Reading an antibody interface on RusA, swap by swap

The surface this antibody Fv covers on the crossover junction endodeoxyribonuclease RusA, from Aquificota, has a mixed character. Strands present aromatic and aliphatic side chains, while a neighbouring helix and loops offer mostly polar and charged ones. All structures and binding outcomes here come from a structure prediction model, and none was measured in an experiment.

The target sequence: MRRREDIVLFLSTLPVPKSNRYIRRKNGQVFKPARVLHWESRALWEIRNQFDGDGFKKPVSVEVYFFLPDRRKRDIDNMLKTLWDILEKANVIANDNLIFATKTVKVPKSGTSGTVIVIKPFRNPKRVIEEYRLHLEEFKKELST

The starting design: VH: EVQLLESGGGLVQPGGSLRLSCAASGFTSSNYTMSWVRQAPGKGLEWVSAINGSGGNTYYADSVKGRFTISRDNSKNTLYLQMNSLRAEDTAVYYCAKGATTLSYWGQGTLVTVSS VL: DIQMTQSPSSLSASVGDRVTITCRASQSIPPIVNWYQQKPGKAPKLLIYAFFILGSGVPSRFSGSGSGTDFTLTISSLQPEDFATYYCQQFNIQFRWTFGQGTKVEIK

Co-folded model of the target and the binder:
Amino acid sequence: MRRREDIVLFLSTLPVPKSNRYIRRKNGQVFKPARVLHWESRALWEIRNQFDGDGFKKPVSVEVYFFLPDRRKRDIDNMLKTLWDILEKANVIANDNLIFATKTVKVPKSGTSGTVIVIKPFRNPKRVIEEYRLHLEEFKKELST
Amino acid sequence: EVQLLESGGGLVQPGGSLRLSCAASGFTSSNYTMSWVRQAPGKGLEWVSAINGSGGNTYYADSVKGRFTISRDNSKNTLYLQMNSLRAEDTAVYYCAKGATTLSYWGQGTLVTVSS
Amino acid sequence: DIQMTQSPSSLSASVGDRVTITCRASQSIPPIVNWYQQKPGKAPKLLIYAFFILGSGVPSRFSGSGSGTDFTLTISSLQPEDFATYYCQQFNIQFRWTFGQGTKVEIK
Repeated sequence: MRRREDIVLFLSTLPVPKSNRYIRRKNGQVFKPARVLHWESRALWEIRNQFDGDGFKKPVSVEVYFFLPDRRKRDIDNMLKTLWDILEKANVIANDNLIFATKTVKVPKSGTSGTVIVIKPFRNPKRVIEEYRLHLEEFKKELST
Repeated sequence: EVQLLESGGGLVQPGGSLRLSCAASGFTSSNYTMSWVRQAPGKGLEWVSAINGSGGNTYYADSVKGRFTISRDNSKNTLYLQMNSLRAEDTAVYYCAKGATTLSYWGQGTLVTVSS
Repeated sequence: DIQMTQSPSSLSASVGDRVTITCRASQSIPPIVNWYQQKPGKAPKLLIYAFFILGSGVPSRFSGSGSGTDFTLTISSLQPEDFATYYCQQFNIQFRWTFGQGTKVEIK
């Protein structure tokens, strides 16, 4: 039986925030700016040079590390939305609804920018619930006299 | 679980040729970049070559370019390094390794000795 | 190509010591600097990737830091199994990967 292997990916830039991916013209047309298209094309190329097979089709957990080159304000959720779309387009995951758990970190003082993505098979939800239940039982014991 | 097993090392004279193999098991190697990394006796690690999952892109260190050819047979889950025009400085343990962003799994290596 | 220069080349330490190994890139690099441990006669083992993220199963006494050109590996309390040679490595998308020359950690 073959186990699904972890994937570690690096993107040389930060994802373009989802709120900035589209522009509306006067005639009502909606399009992606050239900057966004360039980012998407580079991201796909970078991923395919690191991973170019069949991606995850079962639940995953995803860790994301955004390496910040400066102190500009950046929202994790806007960058994650763009990142999920790219992972899906690159066939790293079949659909972003497979992401059952995530840990995301903005890493300041990096000197350069970049994104590290770690994708692992998601562990059985019953195991997670049991760990939480054990913690709650310990807490309840501390409250009783 | 994940295993990488190199073979094909040995003693060869300068100017000779040798072909290394790396048998992969426990994962679908065609999904991943694979590399050869070498280590001369008593020396540090030197990256040699890499090949992407499909085999369409190959990369070489300048020290081996034109002499070494990396390839893969994805039907056999096997990585190869064809080494031609061998020189004394190519004497090393040759490791195959899985990954691109990280070299997460390594084989135990195979020794290539280039000597008269 | 980017040169990775480690210091020191070797060091002697006792069990329980705090050990710091540095790696300097010849120019500013992307944040992918990995650290490997190699014991005599064995293949290298990944310790740290992206300069601070611990590899699977790696003890928490190992940590990494850095930015720009300067990166460090720290062992907070050296254990007997930590006597080995340590290598830093830079990754780049163009596959021009380079390793530091190594730092040998020996028992005092």

Numbering runs sequentially along each chain, without a standard antibody scheme. At the start, VL lies over the target's F10, Y65 and F67. VH meets the target's N49 to D54 stretch and its N-terminal region, with CDR-H3 reaching target V8 and Q50. Each mutant is made from the best design so far and compared with it.

1. What does VL I29->L do in CDR-L1? The predicted effect is neutral. The isoleucine hydrogen bonds through its backbone to target T112, which the leucine only grazes. Elsewhere, VL I32 gains target V116 while VL F52 loses target F67, and the swap is not kept.

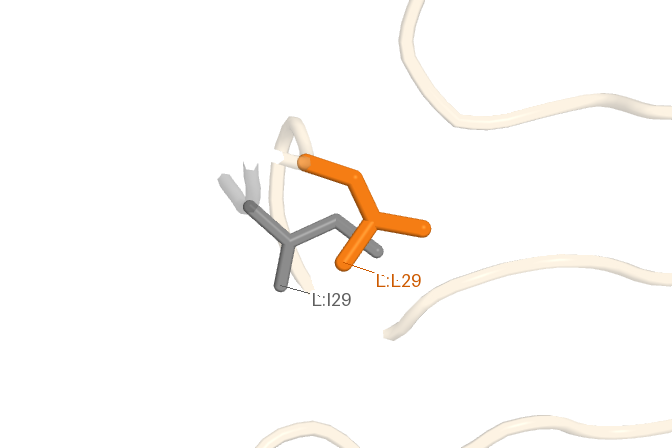
VL I29->L, with the old side chain gray and the new one orange; target residues are blue in close-ups, but none is near enough to appear here. Only one of the repeated predictions is pictured each time, with dashes for its possible hydrogen bonds; the text goes by what most predictions agree on, which may be fewer bonds.

2. How does VL I53->P fare in CDR-L2? Its predicted effect is negative. The isoleucine rests against target Y65, whereas the mutant cannot be placed on the target with confidence. Proline restricts the backbone and lacks an amide hydrogen, so it may distort the loop as well as remove a hydrophobic contact.

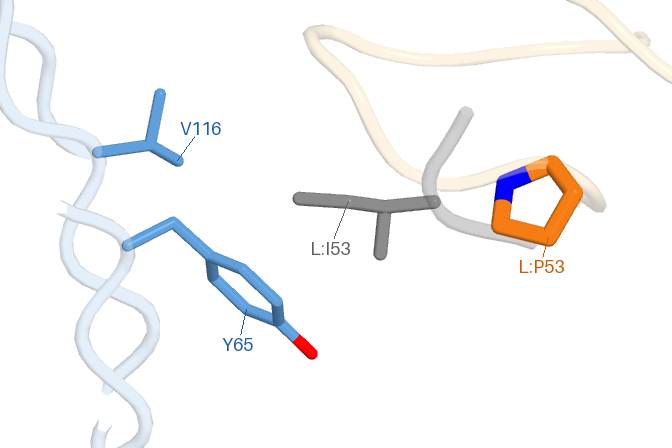
VL I53->P with target Y65 and V116.

3. What about VL F52->L, next door? The prediction is essentially unchanged. Leucine touches the same target Y65, F67 and V107 as phenylalanine, and VL G68 adds a backbone hydrogen bond with target S110. This patch seems to accept a hydrophobic side chain with or without a ring, and the phenylalanine stays.

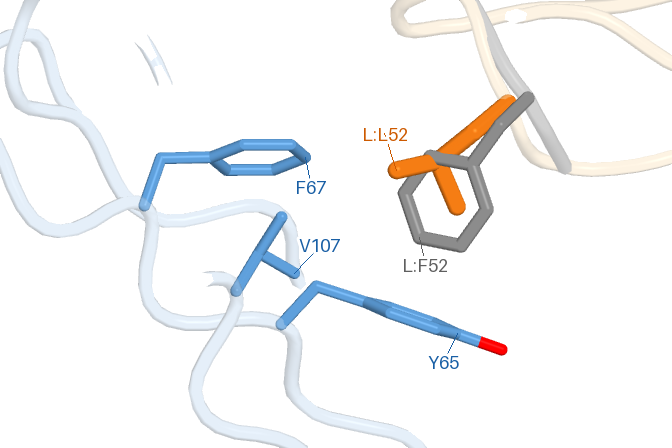
VL F52->L beside target Y65, F67 and V107.

4. Does VL F91->Y make a difference in CDR-L3? The predicted effect is negligible, so the swap is set aside. Either ring lies against target F10, and the added hydroxyl finds no partner on the target. Nearby, VH T101 trades its hydrogen bond to target Q50 for simple packing.

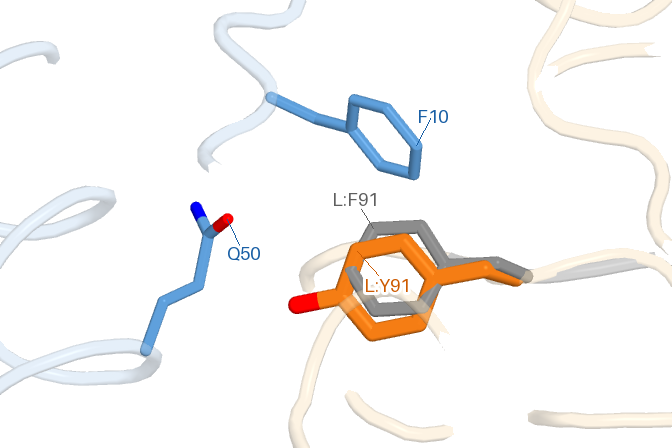
VL F91->Y with target F10 and Q50.

5. What happens with VH N52->Y in CDR-H2? The predicted effect is negative. The asparagine only brushes target N49 and D52, while the tyrosine both packs against N49 and hydrogen bonds to it. However, VH N57 and Y59 lose their own bonds to that residue, and VH T101 loses its bond to the target V8 backbone. The large ring probably displaces more than it supplies.

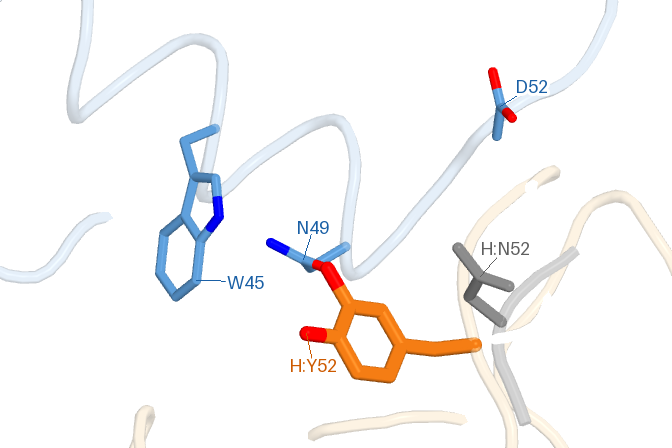
VH N52->Y with target W45, N49 and D52.

6. And VH N52->D, at the same position? Here the predicted effect is strongly negative. No reliable pose emerges, so there are no new contacts to read. Aspartate is about the size of asparagine, which makes charge the likely cause: it would put a carboxylate close to that of target D52.

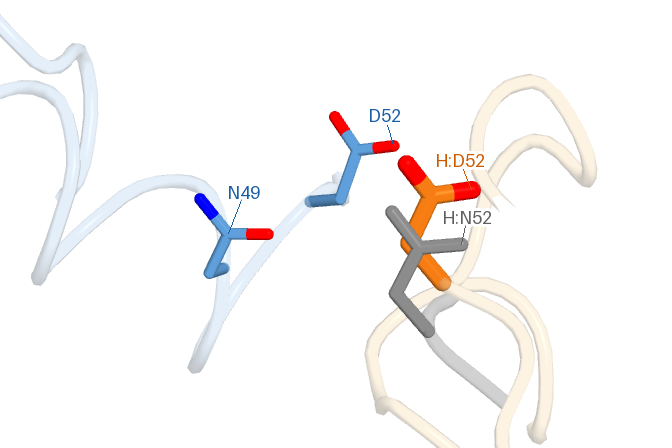
VH N52->D with target N49 and D52.

7. What comes of VL F95->N in CDR-L3? This mutant has a negative predicted effect. The phenylalanine hardly reaches target N49, and the asparagine holds no lasting contact. Further off, VL F91 loses target F10, VH N31 loses target F51, and VH T101 packs against target Q50 instead of hydrogen bonding to it. The ring may help position the surrounding loops.

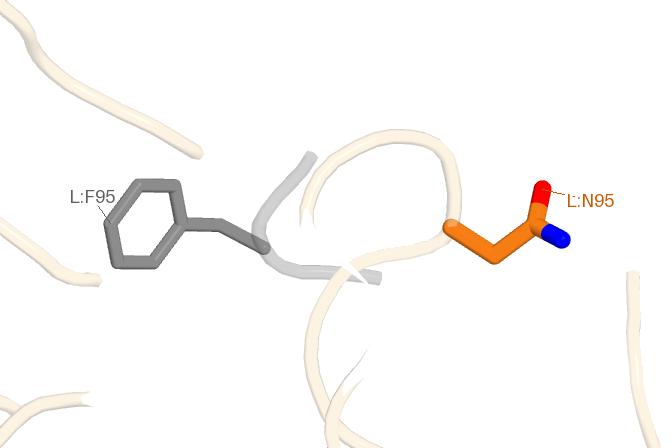
VL F95->N, with the old binder laid onto the new pose and no target residue near enough to draw.

8. How does the design respond to VH N31->Y in CDR-H1? The predicted effect is positive. Tyrosine keeps the packing against target F51 and G53 and the backbone hydrogen bond with target D52, and it lies against target D54 where asparagine bonded to the backbone. Broader coverage of this loop plausibly outweighs the losses elsewhere, as VH T101 leaves target V8 and VL P31 leaves target F10. This mutant becomes the best design so far.

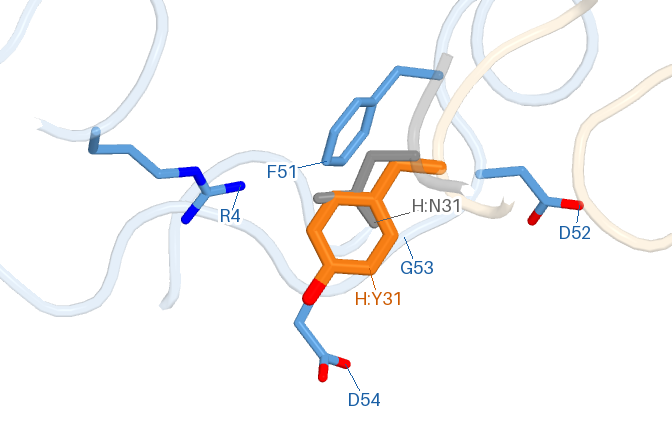
VH N31->Y with target R4, F51, D52, G53 and D54.

9. What does VH K98->L do at the base of CDR-H3? The predicted effect is neutral, and lysine stays. In the best design so far it forms a salt bridge with target E5, while leucine has no stable partner. New contacts may compensate: VH E1 forms a salt bridge with target R3, and VH V2 settles against target E5.

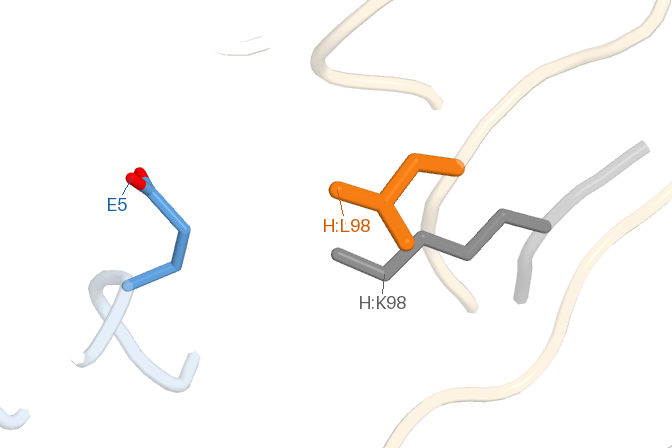
VH K98->L with target E5.

10. Where does VH F27->R, in CDR-H1, lead? It leads to a negative predicted effect. The phenylalanine skims target E5, whereas the arginine lies against target R2. Although contacts form elsewhere, including a hydrogen bond from VH N52 to target D52, VH Y31 loses its backbone bond with target D52 and VH Y32 loses target F51. A phenylalanine here commonly supports CDR-H1 from within, so replacing it may unsettle the loop.

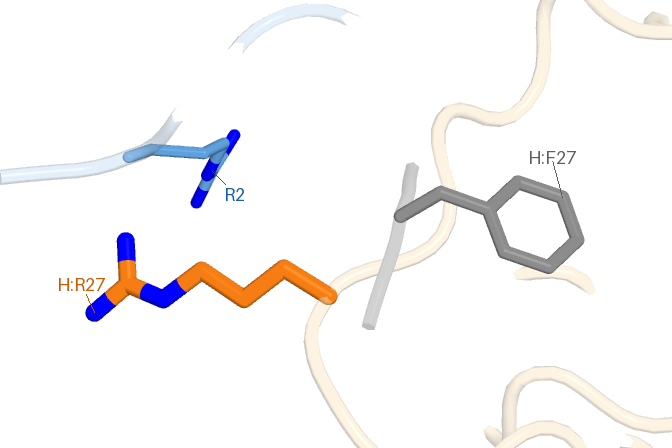
VH F27->R with target R2, the old binder laid onto the new pose.

11. Does VH Y105->S matter at the end of CDR-H3? The prediction hardly moves. Tyrosine makes only glancing contact with target E5, and serine makes none that persists. There seems to be little at stake, and the swap is not carried forward.

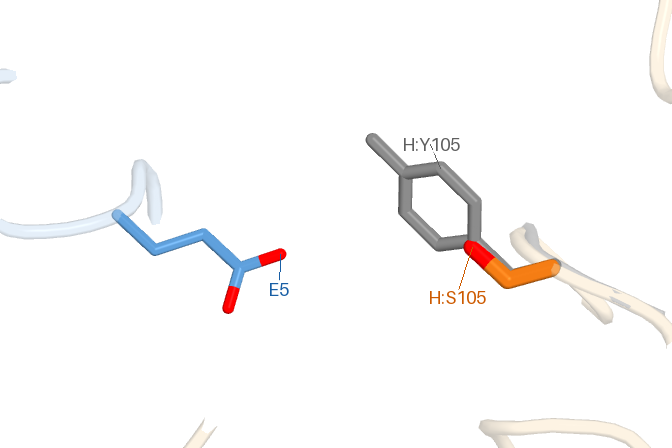
VH Y105->S with target E5.

12. How does VL F91->T turn out? Its predicted effect is neutral. Threonine gives up the phenylalanine's contact with target F10 and gains nothing in return. The contacts do not explain why this costs so little, but a ring appears optional here. The design keeps its phenylalanine.

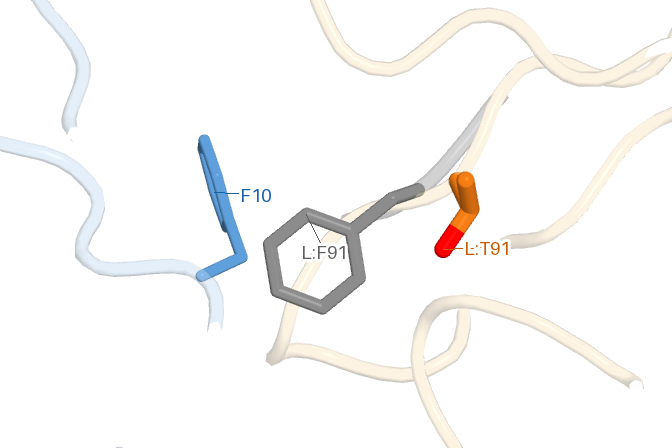
VL F91->T with target F10.

13. What follows from VL A50->W in CDR-L2? The predicted effect is strongly negative. Alanine touches target V116, while tryptophan spreads over target V8, L9 and F10 as well. VH T101 loses target F10, though VH Y32 gains target E5. The indole probably crowds a closely fitted part of the interface, a reminder that touching more residues need not mean fitting better.

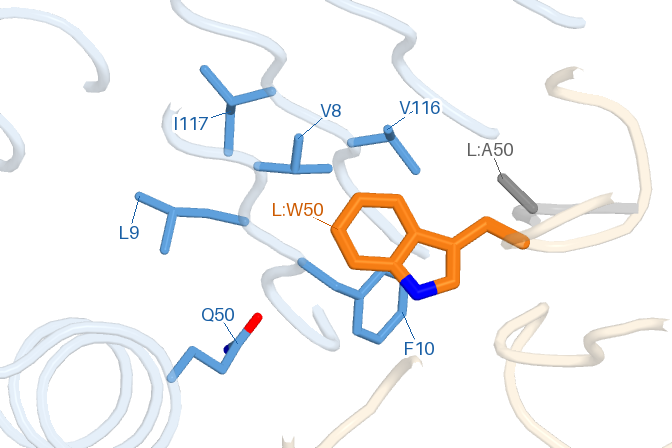
VL A50->W with target V8, L9, F10, Q50, V116 and I117.

14. What is the result of VH T101->G in CDR-H3? The predicted effect is neutral, so threonine remains. It packs against target F10 and Q50 and hydrogen bonds to Q50, all of which glycine gives up. Perhaps those contacts only just repay the cost of taking the threonine's hydroxyl out of water.

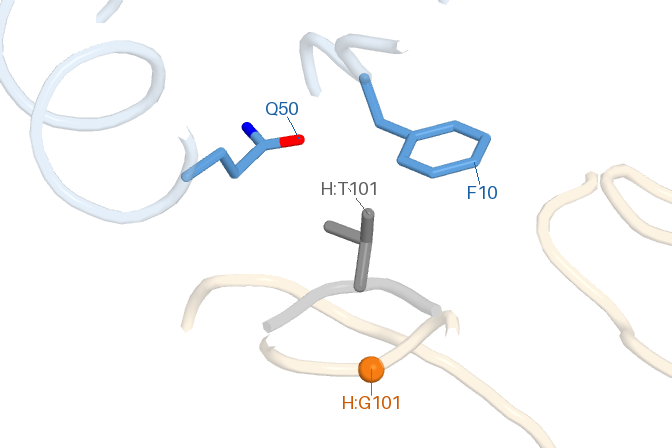
VH T101->G with target F10 and Q50.

15. How does VH T33->V play out in CDR-H1? The predicted effect is positive. Valine has a similar shape, with a methyl in place of the hydroxyl, and exchanges a hydrogen bond to the target N49 backbone for packing against target Q50. VH T101 also gains target V8 and a bond to the target F10 backbone, and VL F52 gains target V107, suggesting a snugger fit overall. The swap joins VH Y31 in the best design so far.

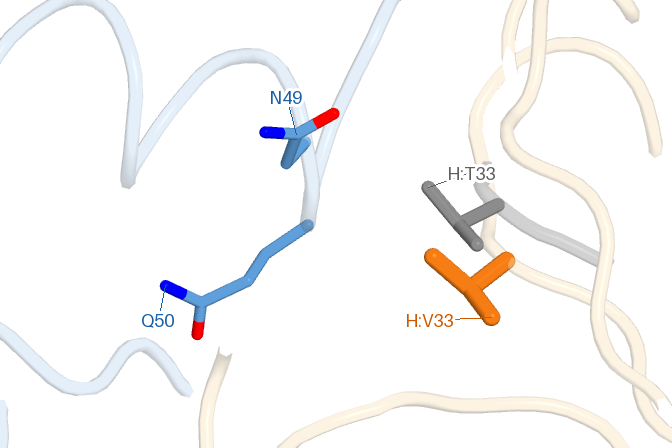
VH T33->V with target N49 and Q50.

16. What does VH Y105->W bring? The predicted effect is negligible, and tyrosine stays. Its faint contact with target E5 disappears, and tryptophan finds no steady replacement. With serine also neutral, this position appears to lie outside the working interface.

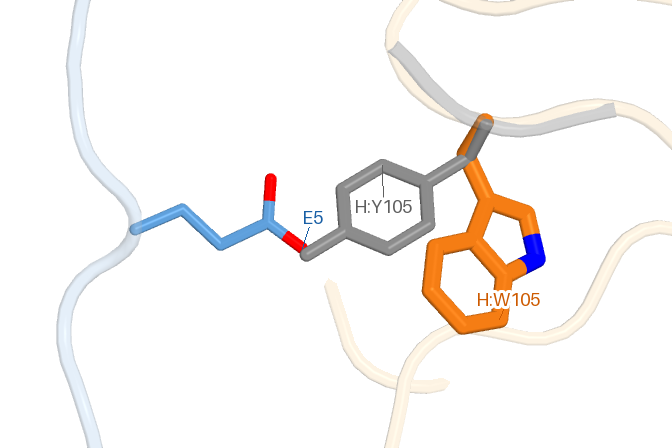
VH Y105->W with target E5.

17. What happens with VH T101->V? The predicted effect is positive, and the swap is kept. Valine gives up the hydrogen bonds to target Q50 and the F10 backbone, retains packing against target V8 and F10, and adds L9. VL P30 gains target F10, VL F51 gains target S110, and VL I29 forms a backbone bond with target T112. Since glycine merely matches threonine, the benefit probably comes from filling this hydrophobic spot without burying a hydroxyl.

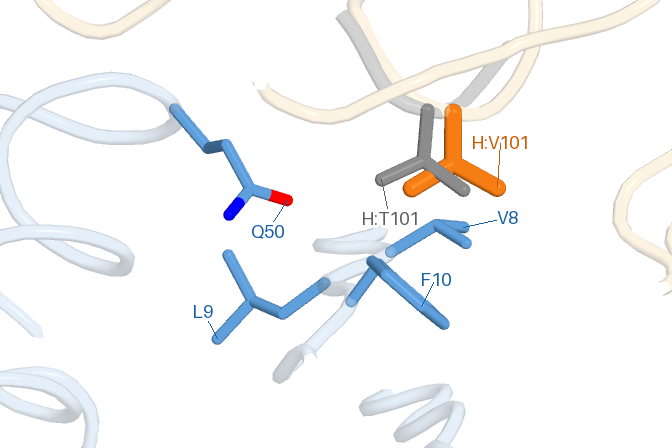
VH T101->V with target V8, L9, F10 and Q50.

The best design overall combines VH N31->Y, T33->V and T101->V with an unchanged VL. Against the start, the predicted effect is strongly positive, and the interface is modelled with confidence.

The final design: VH: EVQLLESGGGLVQPGGSLRLSCAASGFTSSYYVMSWVRQAPGKGLEWVSAINGSGGNTYYADSVKGRFTISRDNSKNTLYLQMNSLRAEDTAVYYCAKGAVTLSYWGQGTLVTVSS VL: DIQMTQSPSSLSASVGDRVTITCRASQSIPPIVNWYQQKPGKAPKLLIYAFFILGSGVPSRFSGSGSGTDFTLTISSLQPEDFATYYCQQFNIQFRWTFGQGTKVEIK

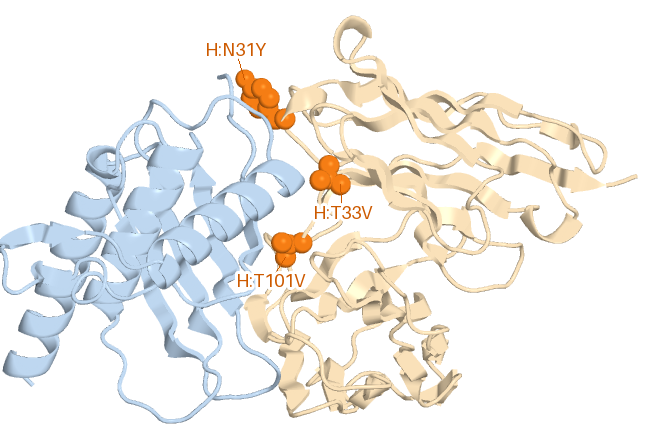
The final complex, with the target pale blue, the binder pale orange and the side chains that differ from the start as orange spheres.

So what does RusA want from a binder? The predictions favor well-fitted hydrophobic side chains over its strands. VH V101 covers target V8, L9 and F10, while VL P30, P31, I32, F51, F52 and I53 together cover target F10, Y65, F67 and V107. Leucine serves about as well at VL 52. Along the helix and the loop that follows, they favor valine at VH 33 against target Q50 and tyrosine at VH 31 across target F51 to D54. Asparagine is preferred at VH 52, with VH G53, S54 and N57 supplying hydrogen bonds to target D52 and N49.

The predictions argue against great bulk at VL 50, proline at VL 53, and an acid or large ring at VH 52. They also disfavor the polar replacements tried for VH F27 and VL F95, even though those rings scarcely meet the target. VL 29 and 91 and VH 98 and 105 tolerate the swaps tried, with no clear predicted gain.